# Shaping a nanobody against a LysR family regulator

A glutamate projects from a helix of the target, a LysR family transcriptional regulator from Thermofilum pendens, and takes hydrogen bonds from the CDR2 backbone of our starting nanobody. All structures here are modeled, so read every effect on binding as a prediction.

Target sequence: MSSGSGGGIPHAVKVKFKVWLEGENGALLGEGGVELLRAIQETGSLKEAAKRLNYSYSFAWRYLRKLENRLGFRLVRTLRGGKVGGAAELTDEALRLLEIYTLAEETVRRVVERINLAVAENSL

Starting nanobody: QVQLQESGGGLVQAGGSLRLSCVASGRISDGTIMVWFRQAPGKERKFVAAIGLFTKFYAESVKGRFTISRDNAKNTVHLQMNSLKPEDTAVYYCHSYNILTRKTYWGKGTQVTVSS

Co-folded model of the target and the binder:
Amino acid sequence: MSSGSGGGIPHAVKVKFKVWLEGENGALLGEGGVELLRAIQETGSLKEAAKRLNYSYSFAWRYLRKLENRLGFRLVRTLRGGKVGGAAELTDEALRLLEIYTLAEETVRRVVERINLAVAENSL
Amino acid sequence: QVQLQESGGGLVQAGGSLRLSCVASGRISDGTIMVWFRQAPGKERKFVAAIGLFTKFYAESVKGRFTISRDNAKNTVHLQMNSLKPEDTAVYYCHSYNILTRKTYWGKGTQVTVSS
Repeated sequence: MSSGSGGGIPHAVKVKFKVWLEGENGALLGEGGVELLRAIQETGSLKEAAKRLNYSYSFAWRYLRKLENRLGFRLVRTLRGGKVGGAAELTDEALRLLEIYTLAEETVRRVVERINLAVAENSL
Repeated sequence: QVQLQESGGGLVQAGGSLRLSCVASGRISDGTIMVWFRQAPGKERKFVAAIGLFTKFYAESVKGRFTISRDNAKNTVHLQMNSLKPEDTAVYYCHSYNILTRKTYWGKGTQVTVSS
């Protein structure tokens, strides 16, 4: 039997979440890194990806290098030319990490959505 | 826009096998993860297996019995189900998720019934 209303949480309250991949020595890849990798894959360029994310090219390059150092392998390879702002694509390892992250994120989102439905049904 | 259609369900005796197929109306890109879920009457949808370009995952309850595979030339994902048990009885849903756009799609489901 359904419970009555009353005593629930205001309609404006929702549960939110964050996901990151973590290794033996700490965080490896979170939302910020995933957004950079997605932008690189979509644009084919580190420079254009940086621009989309409102980063300077030098900051995006250093951020990417830091991620690669923490992971122990390359995430991006330069294609023909190899110039600053030249063509880039994700490595197979980066795509594998994106698959893992995305599956985890979708799984958590489904759980959080069910929680938020229950919160709404038992509103204050 | 992607539409997913499952097939291959039916009635089977315990210990038997079925092969489910999920055909996508649009191109399955390299960035698409395909997932099988199942839902028994009165229960929540549960994860069964997932396949990306580089990854495969299985629920513990189906490891060793079920095999997920994909045929990109035919825009099709398969779930080979062996050693079926009555507790595998459920509607099986095909689901897709794109790692770049984060768009998702669901199929309509196919019934699998395993009799003892």

Numbering runs sequentially along each chain, without an antibody scheme, which makes that glutamate target E99. Each candidate mutates the template, the best binder so far, and is compared with it.

## 1. L100I

Binder L100, in CDR3, rests against target R38 and Q41. The L100I variant's engagement with the target likely intensifies. Isoleucine keeps Q41 and trades R38 for target E42, so branching nearer the backbone may suit this surface. The mutation enters the template.

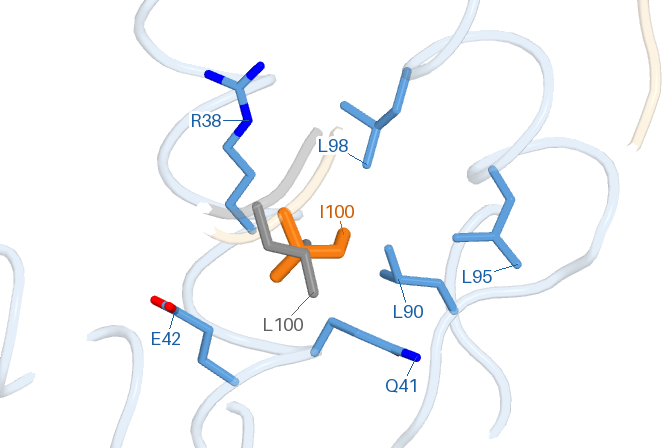
L100I near target R38, Q41 and E42, with the old side chain gray, the new one orange and target residues blue. Here and below, any dashes link polar atoms that lie close in one sampled model; some don't hold up in repeat predictions, and the text doesn't count them.

## 2. T55R/F57T

In CDR2, T55 hydrogen-bonds to target E99 and F57 covers target L103. Carrying T55R/F57T, the binder is predicted to bind far worse than the template. It adopts a different pose, with R55 against target T102 and the like-charged R38, and T57 against target Q41 and E42. Losing both original contacts may unseat the loop, though neither mutation can be blamed alone.

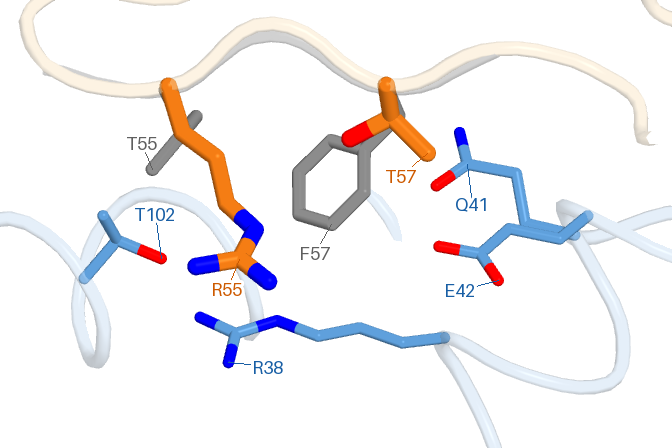
T55R/F57T near target R38, Q41, E42 and T102, with the old binder laid onto the new pose.

## 3. L53I

Binder L53 hydrogen-bonds to target E99 through its backbone. The likely effect of L53I is that binding gets neither stronger nor weaker. The bond persists, as suits a contact that does not use the side chain. The template keeps leucine.

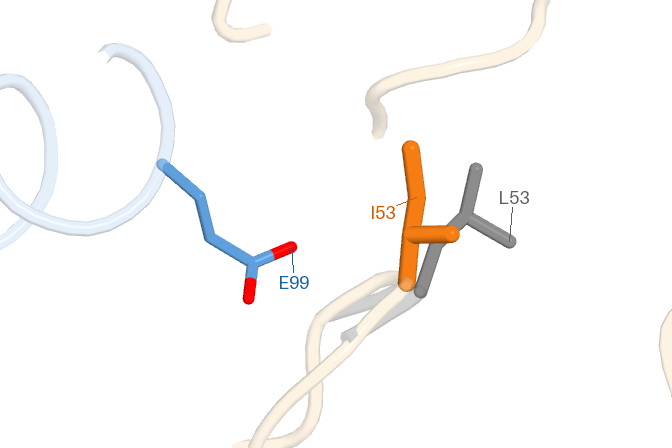
L53I beside target E99.

## 4. F54W

Binder F54 lies across target D92, L95, R96 and E99, and its backbone bonds to E99. Given F54W, predicted binding stays about level. Tryptophan gives up packing against E99 but retains the rest, while target L103 exchanges binder A50 for I33. A larger ring seems to fit without adding anything, so F54 stays.

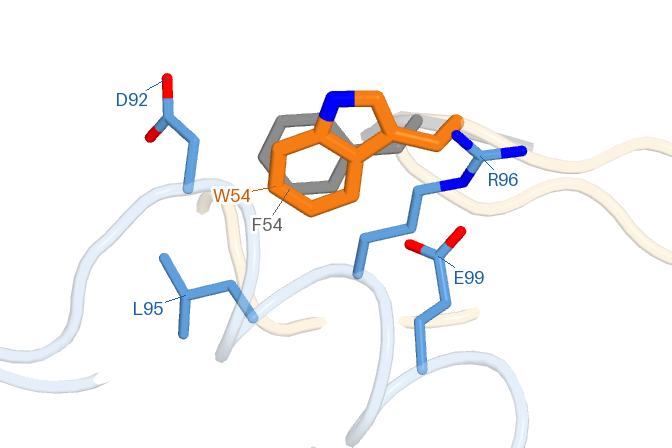
F54W among target D92, L95, R96 and E99.

## 5. G52A

Binder G52 only grazes target E99. Assuming the binder acquires G52A, the complex is expected to be less stable. The new methyl group meets E99, but binder T55 loses its backbone bond to that glutamate and binder A50 leaves target L103. Glycine probably gives the loop the room or flexibility it needs around E99, and it stays.

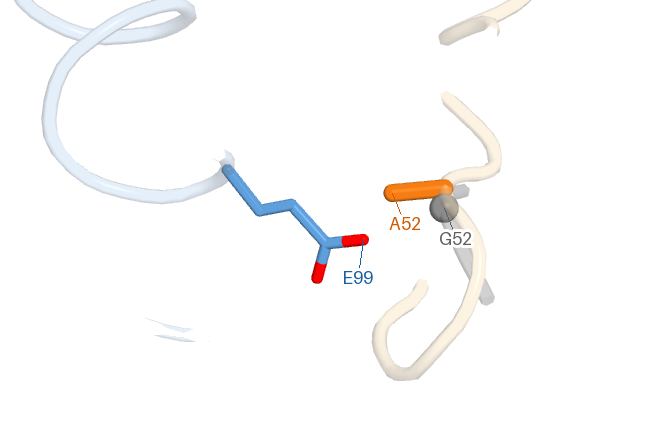
G52A beside target E99.

## 6. F54M/Y97W

F54 covers the target patch from D92 to E99, while Y97 in CDR3 touches target T102, L103 and E106. Applied together, F54M/Y97W yield a much looser binder in the prediction. M54 no longer packs against target L95 or E99, W97 loses target T102, and binder A50 loses target L103. Binder H95 gains a hydrogen bond to target R110. Thinner packing may explain the decline, but we cannot divide it between the mutations.

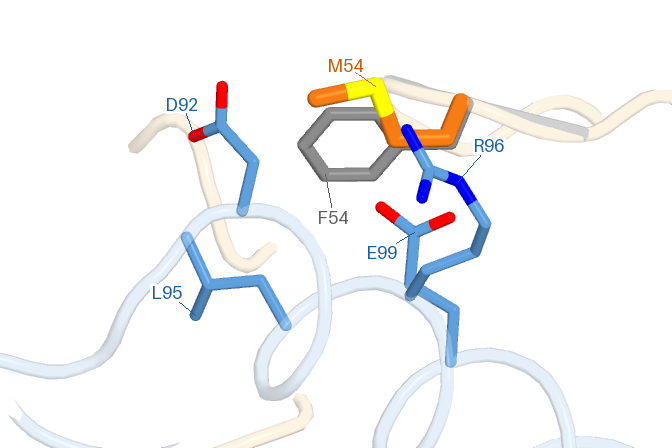
F54M among target D92, L95, R96 and E99.

## 7. F57D

Binder F57 sits against target L103. The F57D variant's engagement with the target likely fades. Aspartate finds no lasting partner, and binder A50 also slips off L103. A short, charged side chain is presumably a poor cover for leucine, so the template retains F57.

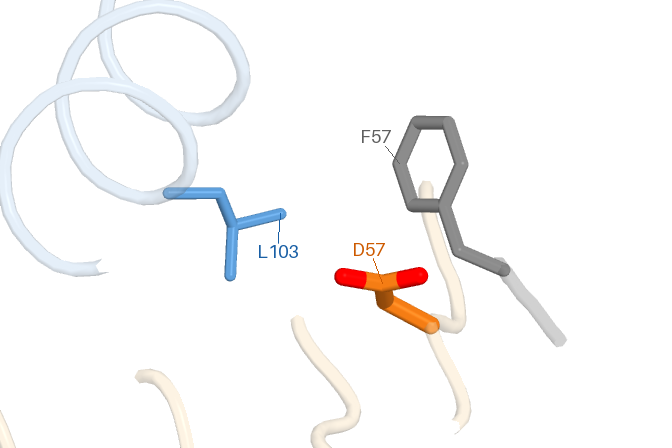
F57D near target L103.

## 8. F54Y

The F54 ring spans target D92, L95, R96 and E99. Carrying F54Y, the binder is predicted to bind much like the template. Tyrosine preserves the packing and adds hydrogen bonds to target D92 and, through its backbone, R96. These may merely replace bonds to water, and the mutation is not kept.

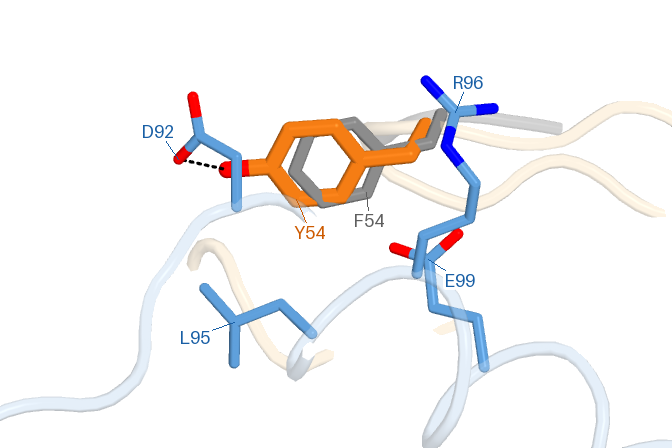
F54Y among target D92, L95, R96 and E99.

## 9. G31Y

Binder G31, in CDR1, has no persistent contact with the target. The likely effect of G31Y is that binding gets stronger. Tyrosine lies against target Q41 and L95 and hydrogen-bonds to Q41, apparently filling space that glycine leaves unused. G31Y joins L100I in the template.

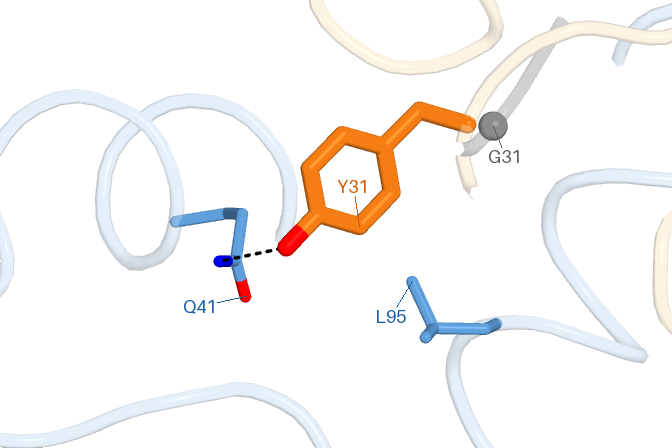
G31Y beside target Q41 and L95.

## 10. I33L

Binder I33, also in CDR1, leans on target E99. Given I33L, modeled binding holds roughly level. Leucine turns to target L103 instead, which binder F47 now touches too, and binder F57 reaches target I100. The gains and the loss may cancel, and I33 stays.

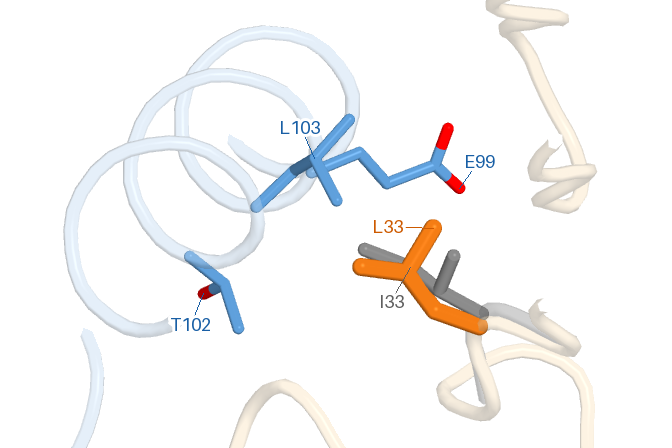
I33L near target E99, T102 and L103.

## 11. T101N

Binder T101, in CDR3, just brushes target E42. With T101N, the complex is expected to be about as stable as before. Asparagine is equally peripheral, which probably explains the indifference, and the template is unchanged.

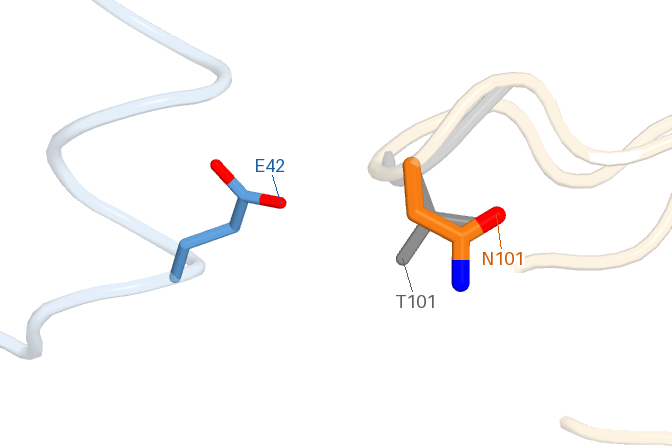
T101N near target E42.

## 12. F54E/F57M

F54 covers target D92, L95, R96 and E99, and F57 covers target L103. Applied to this binder, F54E/F57M yield a far looser predicted complex. No reliable pose emerges, so new contacts cannot be read. Glutamate might be repelled by the acidic D92 and E99, but both rings disappear at once and the cause remains open.

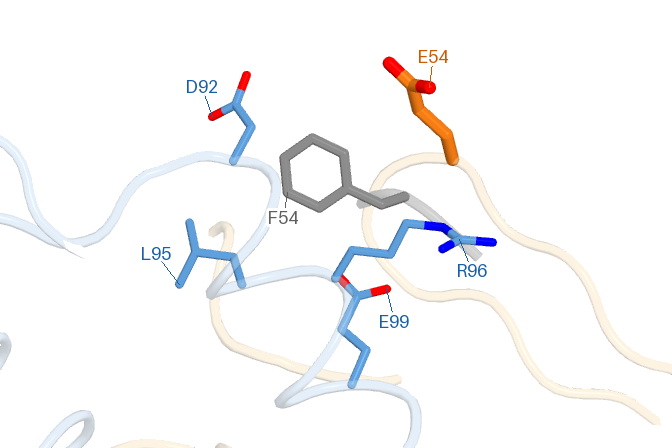
F54E near target D92, L95, R96 and E99, with the variant laid onto the earlier design's pose.

## 13. D30K/Y97A

Binder D30 scarcely reaches target E99, whereas Y97 presses against target T102 and E106. The D30K/Y97A variant's engagement with the target likely intensifies. Both new side chains make only marginal contact, but binder I33 and V35 now meet target L103, and binder F37 meets target T107. Removing the bulky ring may let this face settle closer, and lysine may suit the acidic surroundings. Neither mutation is tested alone, and both enter the template.

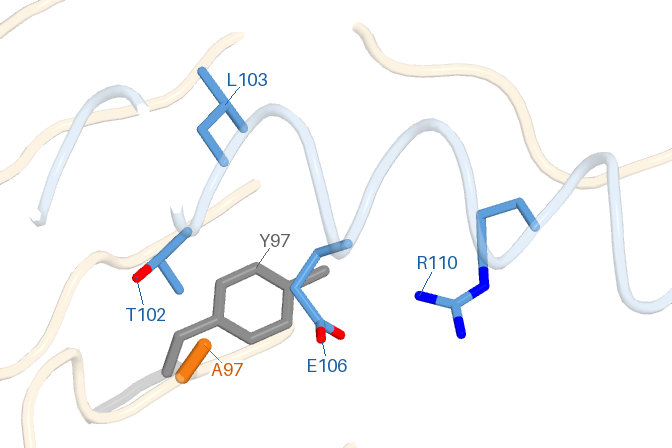
Y97A near target T102, L103, E106 and R110.

## 14. F54H

In the new template, F54 still spans target D92, L95, R96 and E99. Carrying F54H, the binder is expected to bind about as well as the template. Histidine keeps these contacts and the backbone bond, while binder H95 gains packing against target E106. A flat ring seems sufficient even when smaller and more polar. F54 remains.

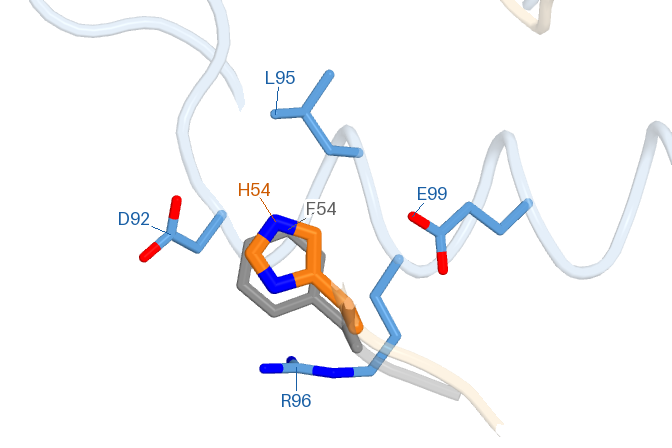
F54H among target D92, L95, R96 and E99.

## 15. F57V/I99V

Binder F57 touches target I100 and L103. Binder I99 nestles among target L95, L98, E99 and T102, with a backbone bond to target R38. The likely effect of F57V/I99V is little change in binding. V57 loses target I100 and V99 loses target L95, but their other contacts survive, and binder H95 again meets target E106. Smaller hydrophobic residues apparently cover the essentials. The pair is not adopted.

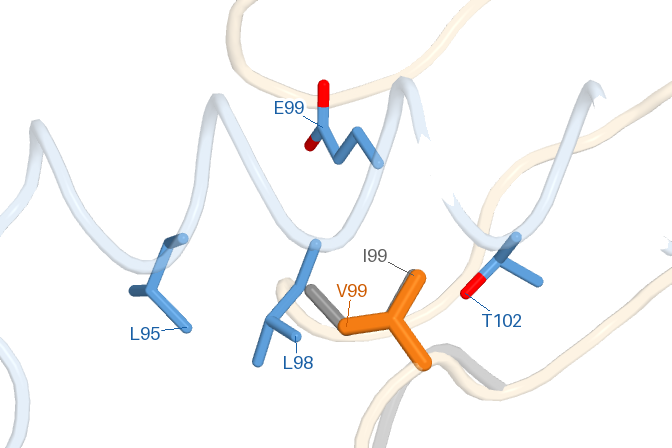
I99V among target L95, L98, E99 and T102.

## 16. T101S

Binder T101 still only skims target E42. Given T101S, predicted binding stays about level. Serine is just as marginal, and binder H95 once more packs against target E106. As with asparagine, the position seems to contribute little, so threonine stays.

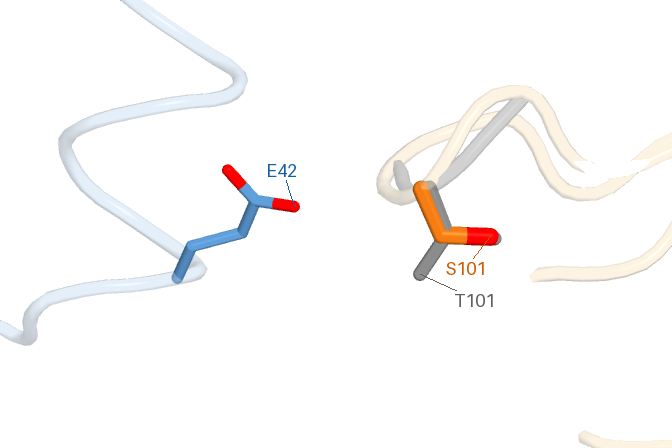
T101S near target E42.

## 17. Y31F/F54W

Binder Y31 lies against target Q41 and L95 and hydrogen-bonds to Q41, while F54 occupies its usual patch. Assuming the binder acquires Y31F/F54W, the modeled complex is about as stable as before. F31 keeps the packing without the hydrogen bond, and W54 reproduces the contacts of F54. Since F54W alone changes little in candidate 4, the ring at 31 probably matters more than its hydroxyl. The template stands.

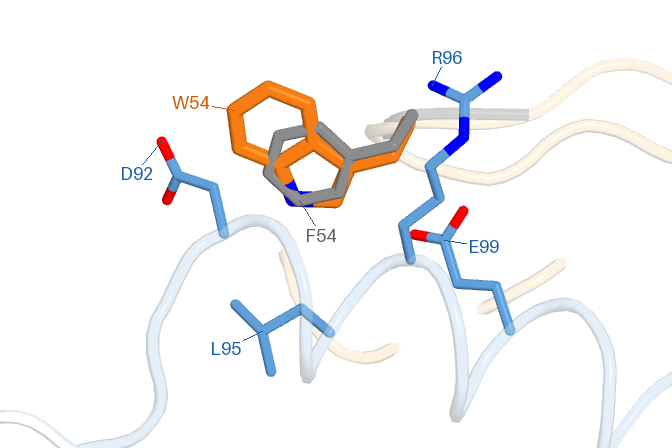
F54W among target D92, L95, R96 and E99.

## What this target wants

The best design is candidate 13, which carries D30K/G31Y/Y97A/L100I. It has a confidently modeled interface and is predicted to bind far better than the starting nanobody.

Final sequence: QVQLQESGGGLVQAGGSLRLSCVASGRISKYTIMVWFRQAPGKERKFVAAIGLFTKFYAESVKGRFTISRDNAKNTVHLQMNSLKPEDTAVYYCHSANIITRKTYWGKGTQVTVSS

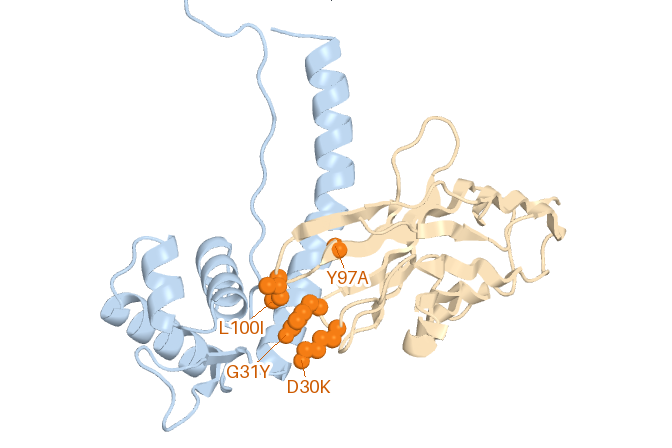
The final complex, with the target pale blue, the binder pale orange and side chains that differ from the start as orange spheres.

The predictions favor a CDR2 that holds target E99 through binder L53, F54 and T55, with glycine at 52. Position 54 accepts any of the flat rings tried over target D92, L95 and R96. Position 57 suits a hydrophobic side chain against target L103, which binder I33, V35, F47 and A50 also surround.

Around target Q41, the models favor an aromatic residue at binder 31 and isoleucine at binder 100. Isoleucine or valine at binder 99 covers target L98 and T102. Alanine at 97 and lysine at 30 are favored as a pair, while 101 tolerates the small polar residues tried.

The predictions argue against alanine at 52, aspartate at 57, and the combinations T55R/F57T, F54M/Y97W and F54E/F57M. They also give little reason to chase extra hydrogen bonds where a ring already fits.